Q: The target is a DUF503 domain-containing protein from Anaerolineaceae.

Target sequence: MPTIGLLVIHIHLPHSLSLKQKRSLLKSLLNRLRKEFNISVAEIGLNDHWQESLIACAVVCNDCAFATHSLQKVHTFIENQFPNLPILDHRIECF

Starting minibinder: MTDFEKLLEKVLEVARRVEKKDAMRVLLDAVANIESGEMTGTEAFEKALRELEELEKERKARNN

Backbone model:
């Protein structure tokens, strides 16, 4: 049975000094995530904050365990490849 | 908890109470609409909540 996995990430951008700079940093992150993973990804909240963002990643998989594993890889990838964008909190949900 | 976080929590709560296919469609559409720039996060998730609440009402009526 197909399942949607949803990862919501609260990201801090401590070096961002403007919305334009935040937008540039997020564009780099989101483009890299799309390249590395087969996911839909977008900033879903805190759009007007210079130094914080809520990002959602969505994946369609055959089951929740596989979806959860895939999304944990996304979380780990961000931690390893974007240490300049610390993750403040995250959650994974299946539907 | 911010207003957006409350909205998101409510969306996810209602999504668990509707048919899986409906939750999947509504949530994927919400993220896609934000990704394309068609909607803000608030707009997309407010729309998603309205749709999910309608689907929840329809499910309860069928199960009655």
């Amino acid at each position: 049975m197909p399942t949607i996995g949803l990862l919501v990430i609260h990201i801090h951008l401590p070096h961002s000094l403007s919305l334009k700079q935040k937008r540039s940093l997020l564009k780099s992150l989101l483009n890299r995530l799309r390249k590395e993973f087969n996911i839909s990804v977008a900033e879903i909240g805190l759009n007007d904050h210079w130094q914080e963002s809520l990002i959602a990643c969505a994946v369609v998989c055959n089951d929740c365990a596989f979806a959860t594993h895939s999304l944990q890889k996304v979380h780990t990838f961000i931690e390893n490849q974007f240490p300049n964008l610390p993750i403040l909190d995250h959650r994974i949900e299946c539907f | 908890m911010t207003d957006f976080e409350k909205l998101l929590e409510k969306v996810l709560e209602v999504a668990r109470r509707v048919e899986k296919k409906d939750a999947m469609r509504v949530l994927l559409d919400a993220v896609a609409n934000i990704e394309s720039g068609e909607m803000t996060g608030t707009e997309a998730f407010e729309k998603a909540l309205r749709e999910l609440e309608e689907l929840e009402k329809e499910r309860k009526a069928r199960n009655n």

A: Every structure and outcome here is computed, and none rests on measurement.

Q: With valine in place of the binder's Lys20, would it hold the target more firmly?

A: No, less firmly, by prediction. This edit trades a charge in helix 2 for a small hydrophobic group. Neither version docks reliably, so contacts cannot explain the drop. The starting design remains the baseline.

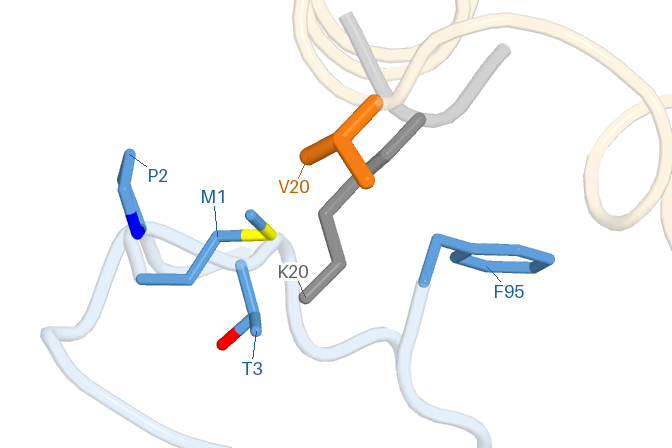
Valine in place of Lys20 near target Met1, Pro2, Thr3 and Phe95, with the old side chain gray, the new one orange and target residues blue. Only one of the repeated predictions is pictured each time, with dashes for its possible hydrogen bonds; the discussion ignores those that don't recur across predictions.

Q: Is the variant with glutamine in place of Glu35 predicted to bind better?

A: No, comparably. Removing this helix 2 charge leaves the binding position uncertain, and the baseline stands.

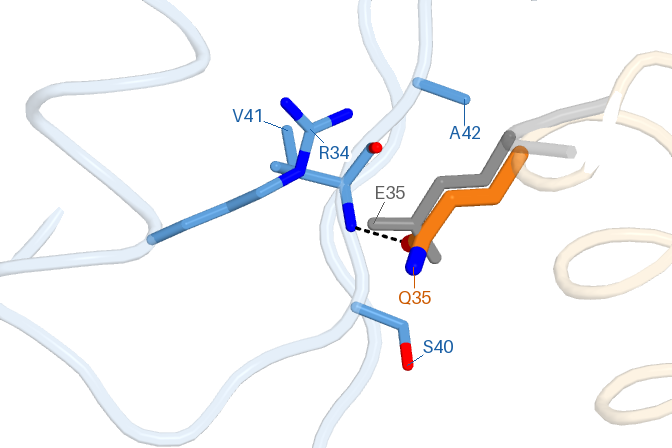
Glutamine in place of Glu35, with target Arg34, Ser40, Val41 and Ala42.

Q: What happens with glutamate in place of Lys6?

A: Predicted binding stays put. The charge reversal in helix 1 yields no dependable complex and is set aside.

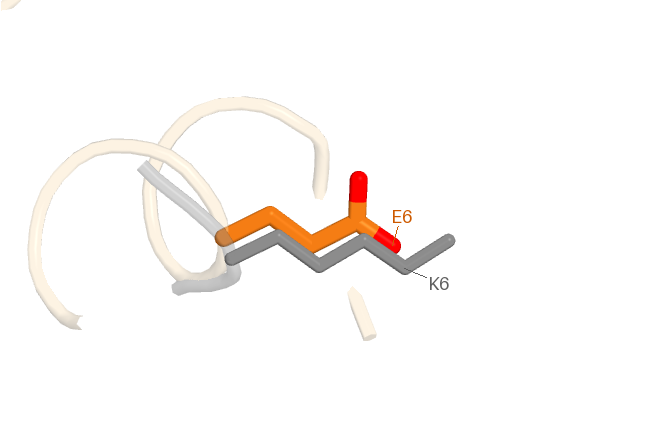
Glutamate in place of Lys6, with no target residue near enough to draw.

Q: How does lysine in place of Ala61 alter recognition?

A: Modelled recognition is essentially unchanged. Helix 3 gains a positive charge, but docking remains unresolved, so Ala61 stays.

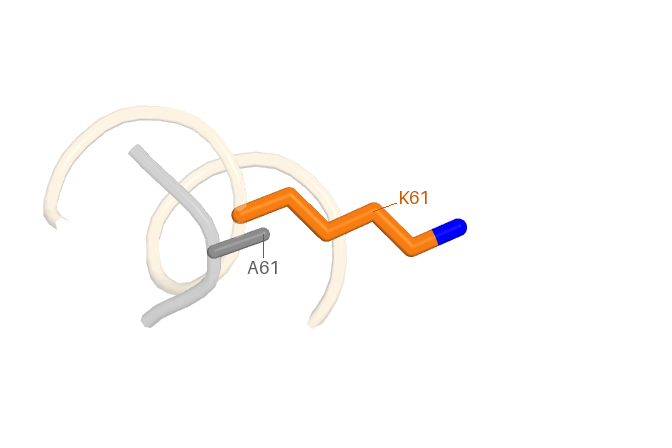
Lysine in place of Ala61, with no target residue within drawing range.

Q: Suppose the next step puts alanine in place of Leu8 and arginine in place of Leu12?

A: Predicted binding weakens, and both leucines stay. Helix 1 loses two large hydrophobic side chains, which might matter for folding or binding. There are no trustworthy contacts to consult, and neither edit can be singled out.

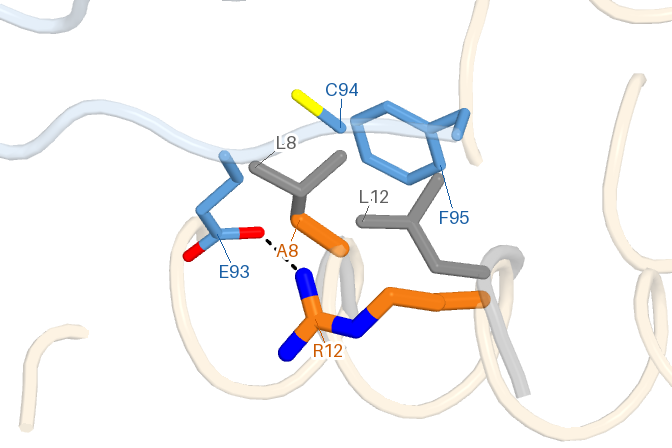
Alanine in place of Leu8 and arginine in place of Leu12, with the old binder overlaid on the new pose beside target Glu93, Cys94 and Phe95.

Q: Would glycine in place of Ala15 give a firmer hold?

A: No, the predicted hold is about the same. Glycine tends to loosen helices, but helix 1 has no settled placement on the target either way. The baseline keeps alanine.

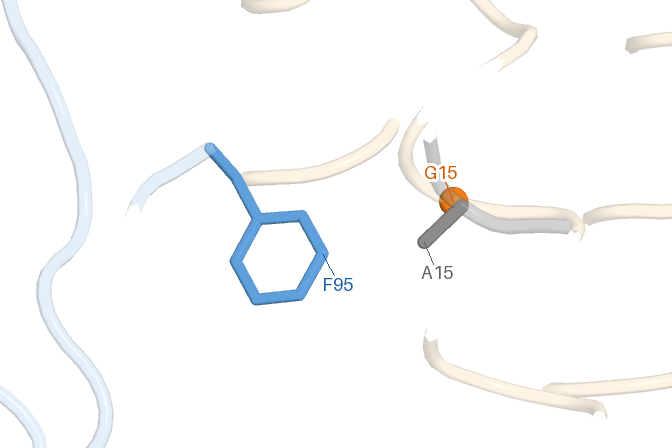
Glycine in place of Ala15, beside target Phe95.

Q: Is histidine in place of Arg16 predicted to be better?

A: No, comparable. A shorter, mostly neutral side chain in helix 1 leaves docking in doubt, and it is not kept.

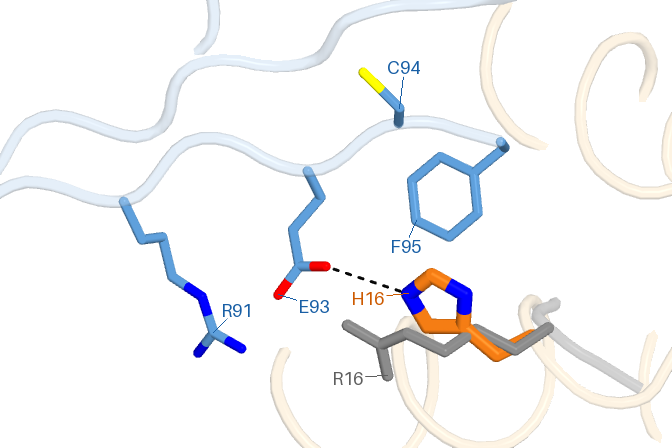
Histidine in place of Arg16, with target Arg91, Glu93, Cys94 and Phe95.

Q: What happens with lysine in place of Arg16 and proline in place of Lys20?

A: Computed binding holds roughly level. Lysine preserves the charge and proline constrains the backbone, but no convincing complex emerges. Neither is carried forward.

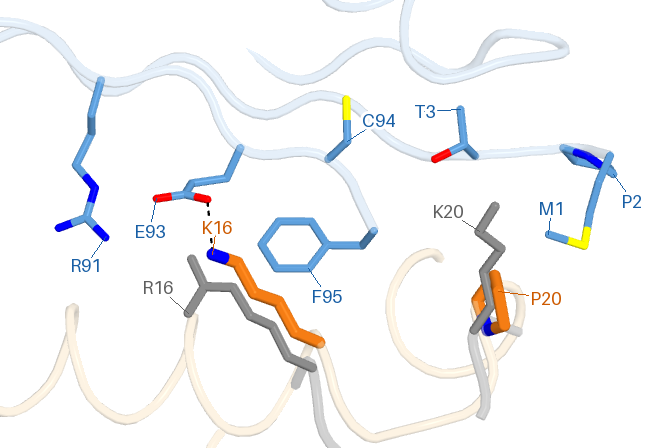
Lysine in place of Arg16 and proline in place of Lys20, with target Met1 to Thr3, Arg91 and Glu93 to Phe95.

Q: How does arginine in place of Ala32 alter recognition?

A: Predicted recognition improves greatly. The binder now takes a defined position, with Arg32 in helix 2 hydrogen bonding to Ser40 on a target strand. Arginine has reach and hydrogen bond donors that alanine lacks, which plausibly helps fix the orientation. This becomes the baseline.

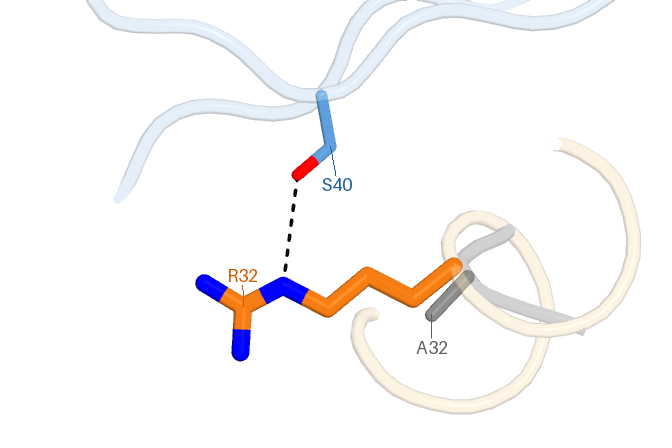
Arginine in place of Ala32, with target Ser40.

Q: Suppose valine goes in place of Ile34?

A: Binding is expected to improve, and valine joins the baseline. In helix 2, isoleucine rests against target Ala42 and Ile44, whereas valine touches only Ala42. Meanwhile, binder Glu35 gains a hydrogen bond to the backbone of target Val41. The smaller side chain may let the helix settle more favorably against that strand.

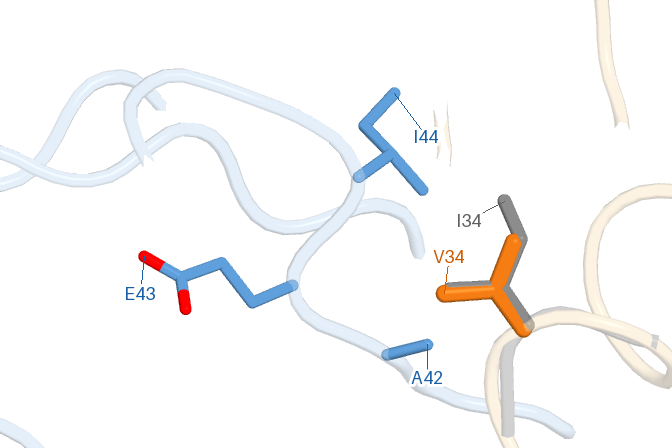
Valine in place of Ile34, with target Ala42, Glu43 and Ile44.

Q: Would tyrosine in place of Met24, together with glutamate in place of Arg32, tighten the hold?

A: No, the predicted hold is far weaker, so the baseline stands. Both edits lie in helix 2. Tyrosine meets the same target residues as methionine: Pro2, Ile4 and Val60. Glutamate only grazes target Ser40, and the hydrogen bond disappears. That loss is a plausible cause, but tyrosine's bulk could also contribute, and this step cannot separate them.

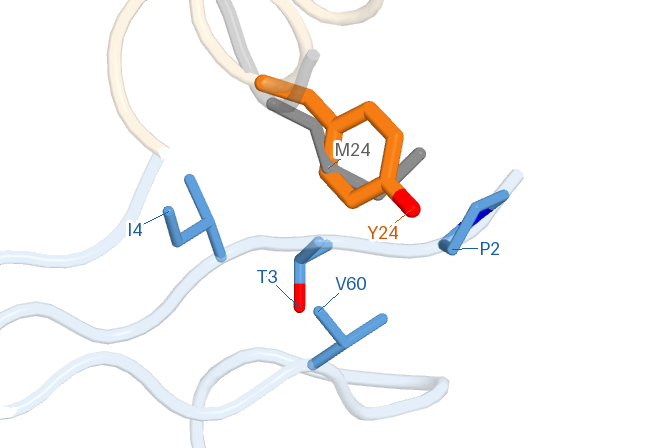
Tyrosine in place of Met24, with target Pro2, Thr3, Ile4 and Val60.

Q: Is glutamine in place of Glu5 predicted to bind better?

A: No, about equally. Either residue in helix 1 just brushes target Leu54, so the charge seems to matter little. Glu5 stays.

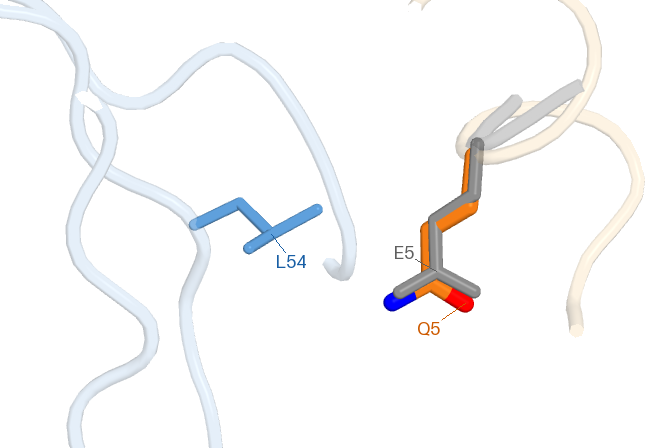
Glutamine in place of Glu5, beside target Leu54.

Q: What happens with lysine in place of Arg16, this time alone?

A: Predicted binding barely moves. Both side chains form a salt bridge with target Glu93 and lie against Phe95. Lysine loses arginine's hydrogen bond to the backbone of target Cys94, suggesting that this bond is dispensable. The baseline retains arginine.

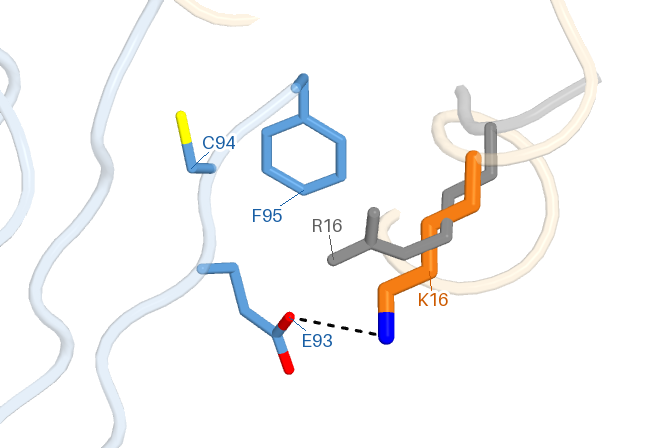
Lysine in place of Arg16, with target Glu93, Cys94 and Phe95.

Q: How does isoleucine in place of the binder's Leu8 alter recognition?

A: Modelled recognition worsens sharply, so leucine stays. From helix 1, leucine presses on target Val8, while isoleucine contacts target Ile44 instead. The two are equally large and similarly hydrophobic, so shape probably matters. Isoleucine branches closer to the backbone, which may spoil the fit and also suits helices less well.

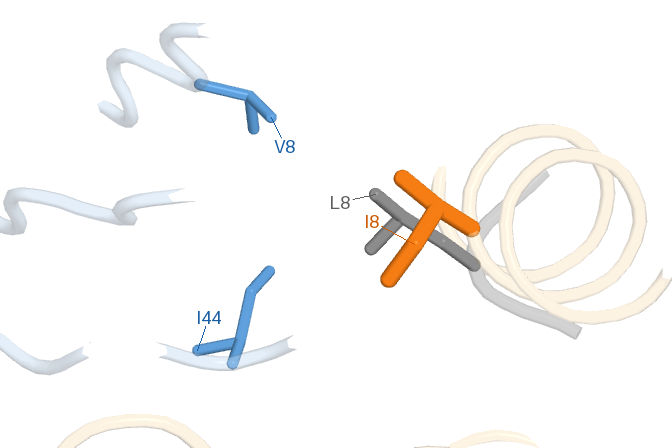
Isoleucine in place of Leu8, with target Val8 and Ile44.

Q: Suppose histidine goes in place of Leu8?

A: Binding is expected to weaken greatly. Where leucine sits against target Val8, histidine leaves no reliable docked structure at all. A polar ring probably suits this greasy patch poorly. The baseline is unchanged.

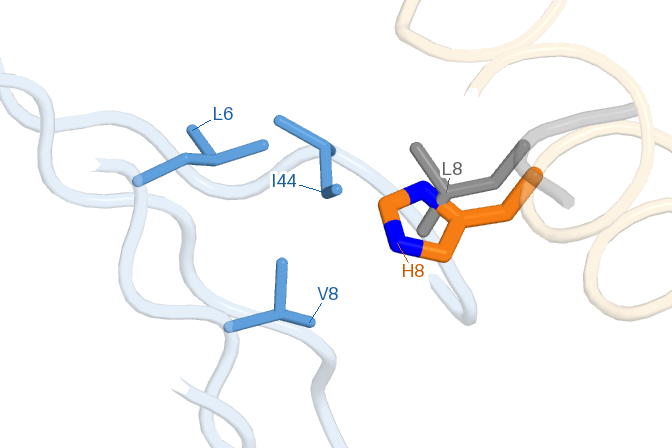
Histidine in place of Leu8, with target Leu6, Val8 and Ile44.

Q: Would alanine in place of Met24, with histidine in place of Leu55, give a firmer hold?

A: Yes, firmer by prediction, and both are kept. Methionine touches target Pro2, Ile4 and Val60, while alanine touches Ile4 and Phe95. Binder Glu5 now leans on target Leu54, and binder Leu12 on target Arg91, while binder Arg16 leaves target Phe95. Position 55, in helix 3, makes no lasting target contact either way. A smaller residue at 24 may let the binder reseat itself, but neither edit appears alone, so the credit is uncertain.

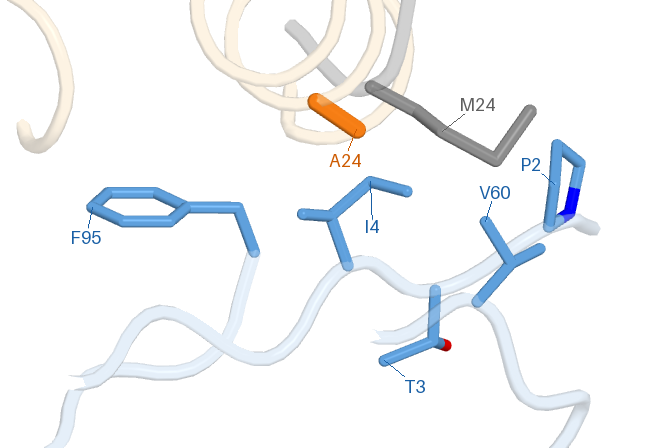
Alanine in place of Met24, with target Pro2, Thr3, Ile4, Val60 and Phe95.

Q: Which design is best overall?

A: The one carrying Ala24, Arg32, Val34 and His55. It is predicted to bind far better than the start, with a confidently modelled interface.

Final sequence: MTDFEKLLEKVLEVARRVEKKDAARVLLDAVRNVESGEMTGTEAFEKALRELEEHEKERKARNN

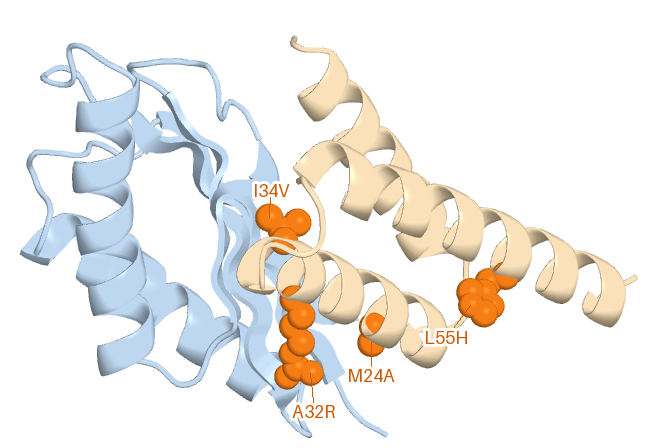
The final complex, with the target pale blue, the binder pale orange and side chains that differ from the start as orange spheres.

Q: What does this target want from a binder?

A: The predictions favor helices 1 and 2 laying hydrophobic side chains across the target's strands, supported by polar contacts.

In the final model, binder Leu8 covers target Val8 and Ile44, and binder Phe4, Val34 and Phe45 also meet Ile44. Binder Ala15, Lys20, Ala23, Ala24 and Leu27 gather around target Phe95. Binder Leu28 rests on target Ile4 and Val60, and binder Val31 on target Ser40 and Ala58.

Among polar contacts, arginine at binder position 32, bonding to target Ser40, has the strongest support. Binder Glu35 pairs with target Arg34 and bonds to the Val41 backbone, while binder Glu9 pairs with target Arg91. A positive residue at binder position 16 suits target Glu93, although it also lies near the like-charged Arg91.

On the binder, the predictions favor leucine at 8, valine over isoleucine at 34 and, tentatively, a small residue at 24. They argue against isoleucine or histidine at 8, and against combining tyrosine at 24 with glutamate at 32. Edits that seem neutral before the binder docks reliably say little about what the finished interface tolerates.